A surface rich in β-strands and loops poses a mixed chemical problem. A partner must cover aromatic and aliphatic side chains while compensating any polar groups that it strips of water. Cuticular protein 47Eg of Drosophila melanogaster presented such a surface, together with a short helix, to a 70-residue minibinder.

The target sequence was: NEDANVLRAEQQVNVDGFAYAVELDNSVNVQQKGDLNGEEWVVKGSQSWTSPENVPVSIQYIADANGYQVVSANPPLPTPPPIPEAIQRSLEYIAAHPPSQ

The binder began as: MSESELTNEEWMELLAAIDPLGKRFSPEERRELSRLQARLTIEMANNGGRIDLDSPNFRRMAEIIRRALS

In silico complex, binder last:
């Protein structure tokens, strides 16, 4: 995984916006763009990769004043439970394994 | 080995849960979550499709989520 070659990498950061794009030759493609629209940030992003099971995954989202929303996903995202096991397991792991120092 | 990592399925569950929490995040946290998602996707691709729970990027994302749940 450390041997993946960068096909495209762009990063811009301004007072009123940012853009970030990375494409690797191992099927990873990450893009996002944030804009300060008045007093509100609007961030739009997409990410895609190939799972270890060789399944292509893609996700597109928007984060704005209405919150963070996934606007498309393939495969479709599961219906979220009130507190997903993945979140609970992550928080328990981190609590049990604090950072060094 | 899998205790210190999230599988792809677990990552998808986590992303699905962020959507209902969306308004609990501050504007700064939303920007930070977006950047962390991008970084973690790259980390995952370079880590056999799994998210390392010891990643500083993941730990920061988890803290933002924890705050929103409290």
């Amino acid at each position: 995984n450390e041997d993946a070659n960068v096909l495209r990498a762009e990063q811009q950061v301004n007072v009123d916006g940012f853009a970030y794009a990375v494409e690797l030759d191992n099927s990873v493609n990450v893009q996002q763009k944030g804009d300060l629209n008045g007093e509100e940030w609007v961030v739009k992003g997409s990410q895609s990769w190939t799972s270890p099971e060789n399944v292509p995954v893609s996700i597109q989202y928007i984060a704005d004043a209405n919150g963070y929303q996934v606007v498309s996903a393939n495969p479709p995202l599961p219906t979220p439970p009130p507190i997903p096991e993945a979140i609970q397991r992550s928080l328990e792991y981190i609590a049990a394994h604090p950072p060094s120092q | 080995m899998s205790e210190s990592e999230l599988t792809n399925e677990e990552w998808m569950e986590l992303l699905a849960a962020i959507d209902p929490l969306g308004k609990r995040f501050s504007p700064e946290e939303r920007r930070e979550l977006s950047r962390l998602q991008a970084r973690l996707t790259i980390e995952m691709a370079n880590n056999g499709g799994r998210i390392d729970l010891d990643s500083p990027n993941f730990r920061r994302m988890a803290e933002i989520i924890r705050r929103a749940l409290s």

All structures and outcomes described here were computed by a model, and none was verified by experiment. Each mutant was made from the best design so far, called the baseline, and compared with it. Substitutions always refer to the binder.

When A16M, R35V, Q37E and G49F were introduced together, the predicted verdict for binding was essentially no change. Position 16 lay in helix 1, positions 35 and 37 in helix 2, and position 49 in a loop. Neither the starting design nor the mutant could be placed reliably on the target, so there were no contacts to interpret. The starting design remained the baseline.

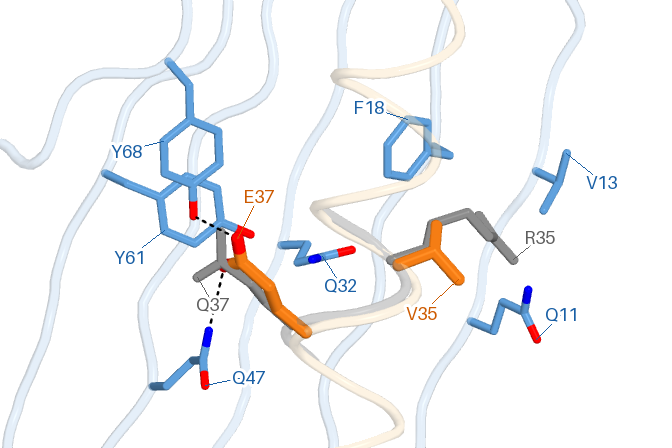
Q37E and R35V near target F18, Q32, Q47 and Y68, with old side chains in gray, new ones in orange and target residues in blue. Each close-up shows one of several predicted models, with close polar atoms joined by dashes; only those that persist from model to model count as bonds in the text.

Versus the baseline, L15V was predicted to bind about equally well. The substitution shortened a hydrophobic side chain in helix 1, but the binder still had no well-defined position on the target, and valine was not kept.

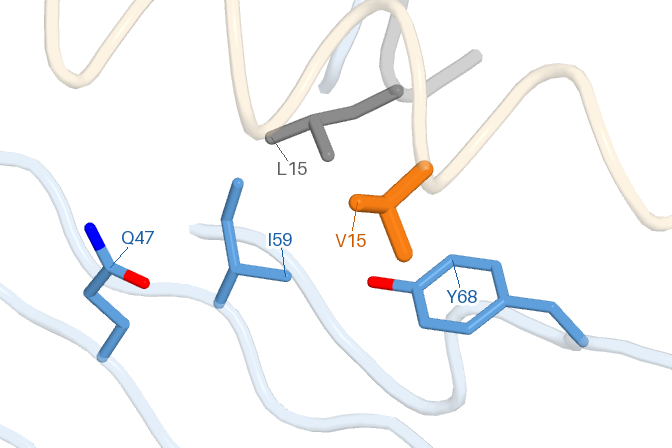
L15V with target Q47, I59 and Y68.

Taken as a set, E3D, I18M, D19A and A38R appeared to disfavor binding in the model. They altered the N-terminal loop, helix 1 and helix 2, and made the net charge more positive. With no dependable arrangement before or after, the decline had no structural explanation, and the set was dropped.

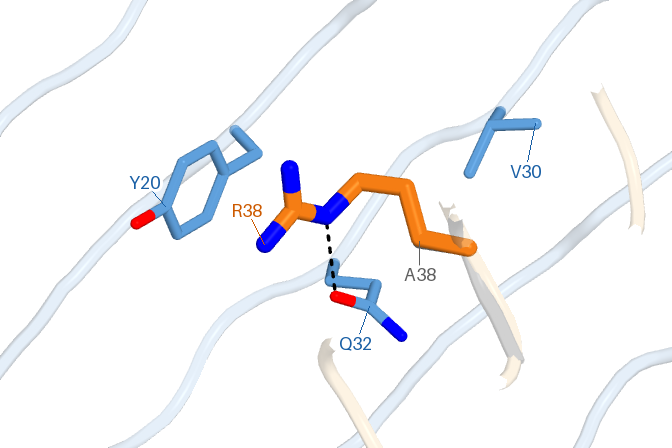
A38R with target Y20, V30 and Q32.

For D19N, the computed consequence for complex formation was a gain. The binder now took up a defined position, in which its N19, in helix 1, lay against target Q69 and V70 and hydrogen-bonded to the backbone of V70. Asparagine is nearly the same size as aspartate, but it is neutral, cheaper to remove from water, and able to donate hydrogen bonds. Those properties probably suited close approach to a strand backbone. This mutant became the baseline.

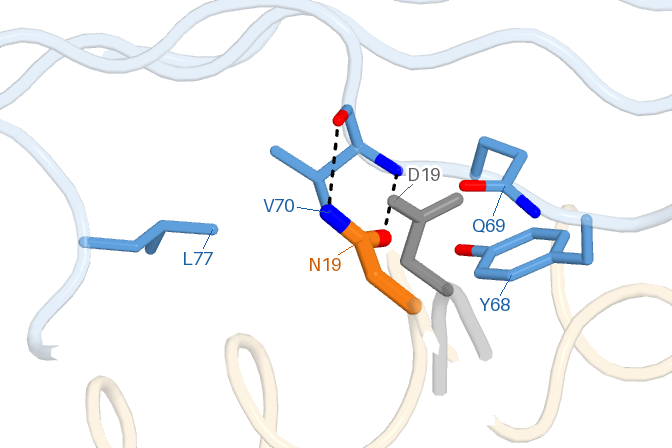
D19N with target Y68, Q69, V70 and L77.

With S2P, W11F, N19A and A62M introduced, the predicted verdict was severe impairment, and the defined placement disappeared. In the baseline, binder W11 had rested on target W49, while binder S2 and A62 had only grazed the target helix. Alanine at position 19 could not supply the side-chain hydrogen bond to target V70. That was a plausible cause, although the simultaneous substitutions prevented a firm assignment. None was retained.

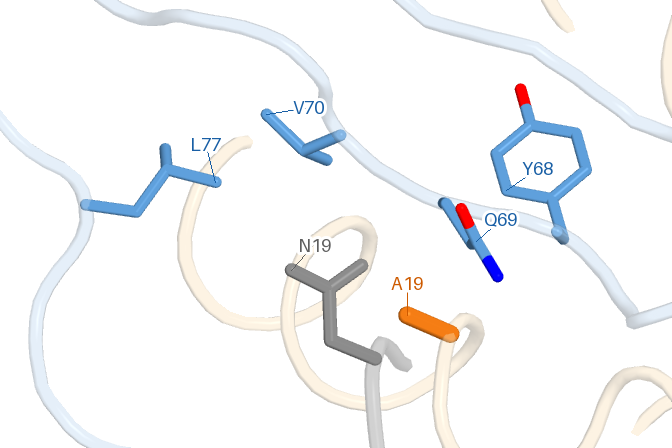
N19A with target Y68, Q69, V70 and L77.

Against the baseline, the mutant carrying N8H, I18M, R31V and N46S was predicted to bind better. In helix 1, H8 kept the hydrogen bond to target W49 and the contact with P52 that asparagine had made, and added packing against W49 and S51. Binder M18 lay on target Y68, as isoleucine had. In helix 2, V31 reached target V43 as well as W41, whereas S46 gave up a hydrogen bond to target N26.

Elsewhere, binder I42 gained a contact with target V30, and binder W11 and M12 lost some packing. Fuller coverage around the target's tryptophans may have outweighed the losses, but no substitution could be credited alone. All four entered the baseline.

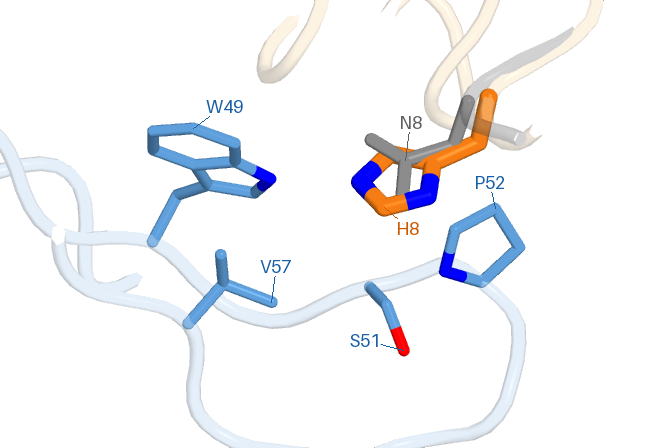
N8H with target W49, S51, P52 and V57.

Taken on its own, E3L appeared neutral for predicted binding. This loop position kept its backbone hydrogen bond to target R89 but lost contact with target Y93. The salt bridge between binder R30 and target E40 also vanished without evident cost, suggesting that it contributed little. The baseline stood.

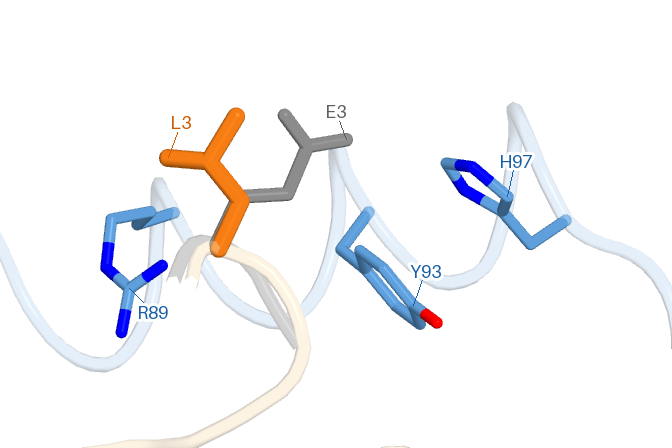
E3L with target R89, Y93 and H97.

The modelled consequence of E5D, E13F, Q37Y and M44V was a loss in binding. Binder D5 and V44 preserved the contacts with target R89 and W49, respectively, and binder F13 settled against target P78 and P81. In helix 2, however, Q37 had hydrogen-bonded to target Q47 and Y68, whereas tyrosine only packed against them and Y61. Binder H8, A16 and M18 also lost packing. New aromatic contact may have failed to repay the lost hydrogen bonds, although Q37Y was not tested alone. The mutant was set aside.

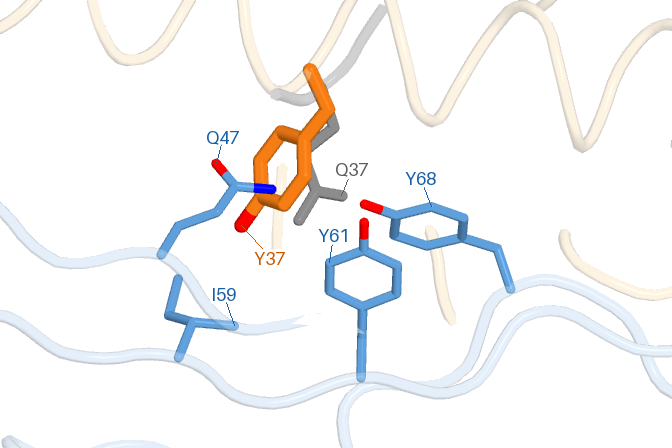
Q37Y with target Q47, I59, Y61 and Y68.

Once H8A, N19E, S34G and R35K were introduced, the computed verdict was a large impairment. Binder A8 made no lasting contact where histidine had engaged target W49, S51 and P52. Binder E19 still hydrogen-bonded to the target V70 backbone, but brought a negative charge back beside it. In helix 2, G34 lost packing against target V43, while K35 made closer contact with target F18 and Q32. The missing ring, the restored charge and glycine's low helix propensity could each have contributed. The baseline was unchanged.

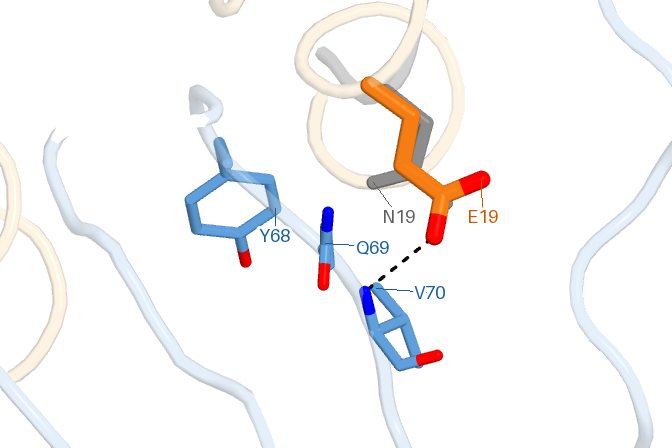
N19E with target Y68, Q69 and V70.

Compared with the baseline, E5W was expected to bind about as well. This loop residue made a backbone hydrogen bond to target R89 with either side chain, and the indole found no packing partner. Nearby, binder S2 gained contact with target R89, while binder R30 and Q37 lost interactions. Tryptophan was not carried forward.

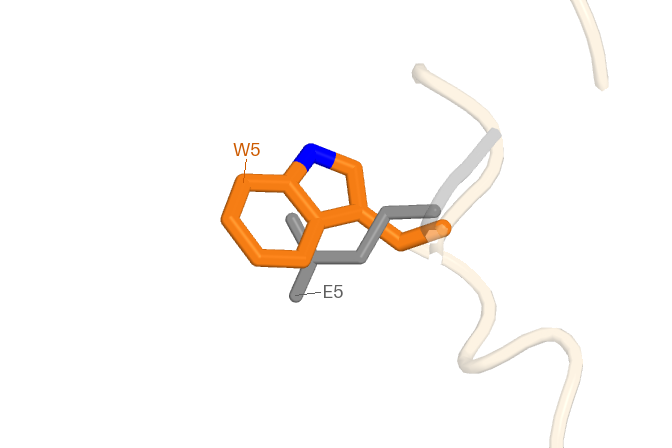
E5W, with no target residue close enough to be drawn.

By itself, F25Y appeared to disfavor binding in the prediction. The loop phenylalanine had only brushed target Y68, and tyrosine packed against it more fully. However, binder L33 lost its own contact with Y68, binder H8 lost packing on target W49, and binder E13 came close to the like-charged target E85. The local gain seemed to have been paid for across the interface, and phenylalanine stayed.

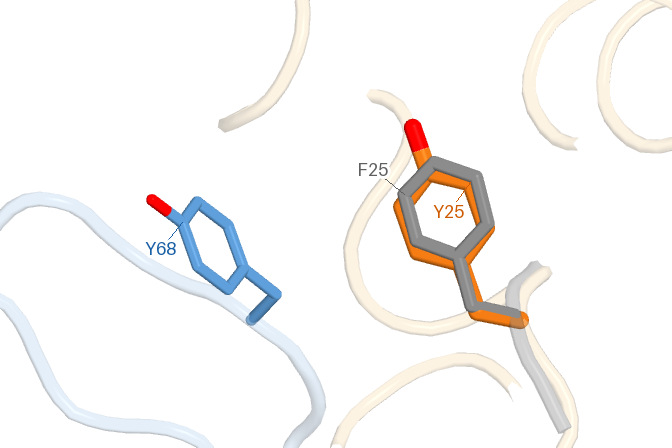
F25Y with target Y68.

For G22T, the predicted effect on complex formation was a slight loss. Binder G22, in helix 1, had formed a backbone-to-backbone hydrogen bond with target Y68. Threonine packed against target G67 and Y68 and still bonded to the Y68 backbone, but the direct main-chain pairing was gone. Glycine, lacking a side chain, probably allowed a better approach, and it was retained.

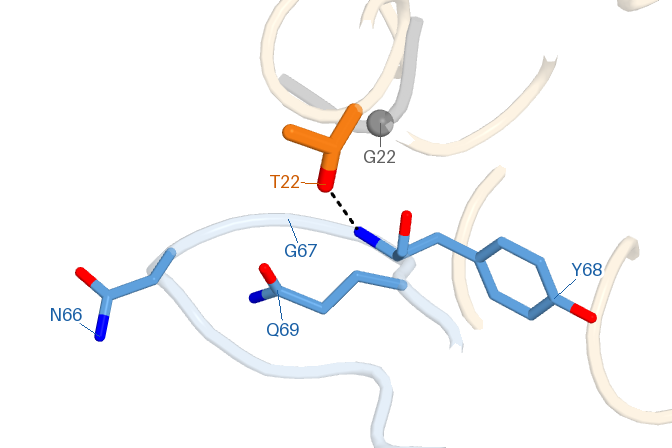
G22T with target N66, G67, Y68 and Q69.

When H8L was introduced, the modelled verdict for binding was impairment. Leucine touched target V57 in place of W49, S51 and P52, and could not hydrogen-bond to W49. Binder M12 also shifted from target W49 toward I59 and P75. Since both asparagine and histidine had made that hydrogen bond, while alanine had found no steady contact, the site seemed to reward polarity as well as packing. Histidine remained.

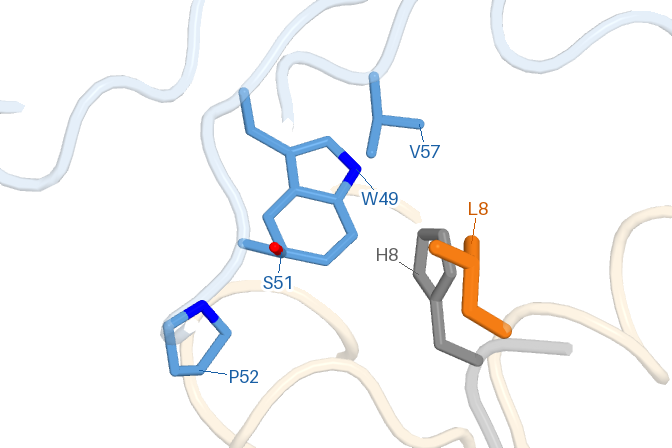
H8L with target W49, S51, P52 and V57.

Versus the baseline, the combination of N19A, S34A, A38R and S46L was predicted to bind far worse. Helix 2 looked well accommodated: A34 kept serine's contacts, R38 extended from target Y20 to V30 and Q32, and binder L46 met target L24. In helix 1, by contrast, A19 lost the hold on target Q69 and V70, and binder M18 and G22 lost their interactions with target Y68. This again pointed to position 19 without isolating it, and the mutant was discarded.

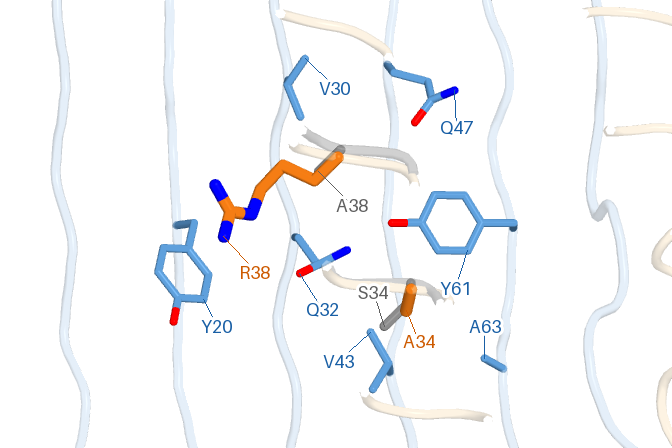
S34A and A38R with target Y20, V30, Q32 and V43.

Taken together, N19L, G22M, K23R and S34R appeared to disfavor predicted binding strongly, leaving no reliable placement. The original residues had contacted target V70, Y68, N66 and Q32, respectively, mostly through hydrogen bonds involving backbone. Leucine lacks asparagine's amide, and long side chains at positions 22 and 34 may have crowded closely fitted sites, but there were no new contacts to confirm either explanation. The baseline was kept.

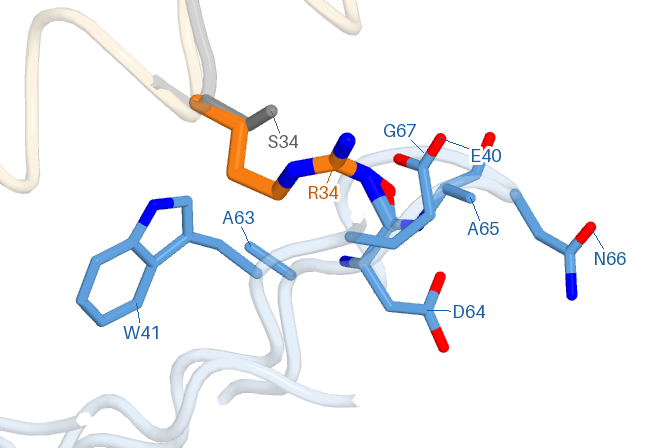
S34R with target E40, W41 and A63 through G67, the old binder being laid onto the new pose.

For E3D, E5Y, A45V and A62M, the computed consequence for complex formation was a gain. In helix 3, where alanine had scarcely reached target L91 and I94, M62 packed against both and against I87 and S90. In helix 2, V45 added target N26 and W49 to alanine's contact with V28, and the neighboring binder S46 gained a hydrogen bond to N26. Binder Y5 kept the backbone hydrogen bond to target R89, while binder D3 largely withdrew.

Better hydrophobic filling at positions 45 and 62 was a reasonable explanation, although neither was isolated, and A62M had earlier appeared in a much poorer mutant that also lacked N19. All four substitutions were kept.

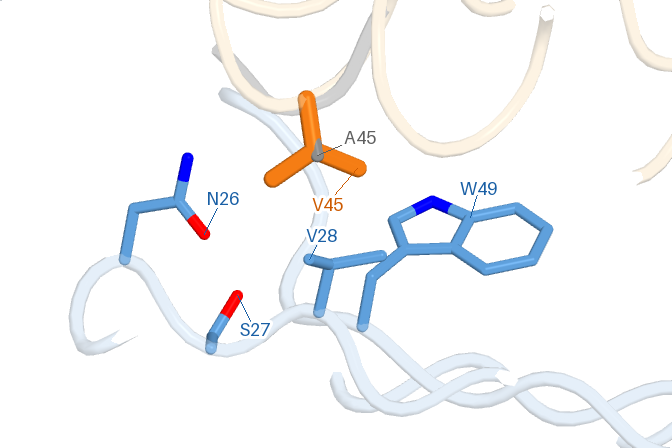
A45V with target N26, S27, V28 and W49.

This mutant was the best design overall, carrying E3D, E5Y, N8H, I18M, D19N, R31V, A45V, N46S and A62M. It was predicted to bind far better than the start, although its interface was modelled with only moderate confidence.

Its sequence was: MSDSYLTHEEWMELLAAMNPLGKRFSPEERVELSRLQARLTIEMVSNGGRIDLDSPNFRRMMEIIRRALS

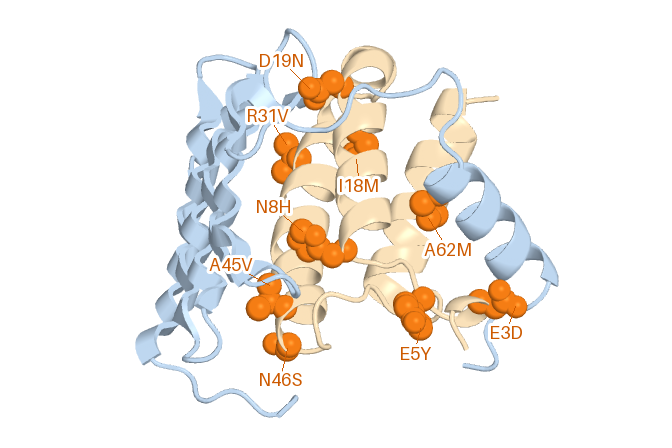
The whole final complex, with the target in pale blue, the binder in pale orange and side chains that differ from the start as orange spheres.

The predictions favored a binder that matched the target's backbone around Y68 to V70 and covered the hydrophobic patches on its strands and helix. The clearest evidence, from single substitutions, supported a neutral amide at binder position 19, histidine over leucine at 8 beside target W49, phenylalanine over tyrosine at 25 and, more weakly, glycine at 22. Grouped substitutions suggested a hydrogen-bonding glutamine at 37, compact hydrophobic residues at 31 and 45, and a longer one at 62 against target I87, L91 and I94. Binder positions 3 and 5 tolerated very different side chains.

The predictions argued against placing a negative charge at binder position 19 or removing its amide, adding bulk where backbones met, and trading hydrogen bonds for packing alone. Additional contact appeared useful only while the polar anchors remained in place.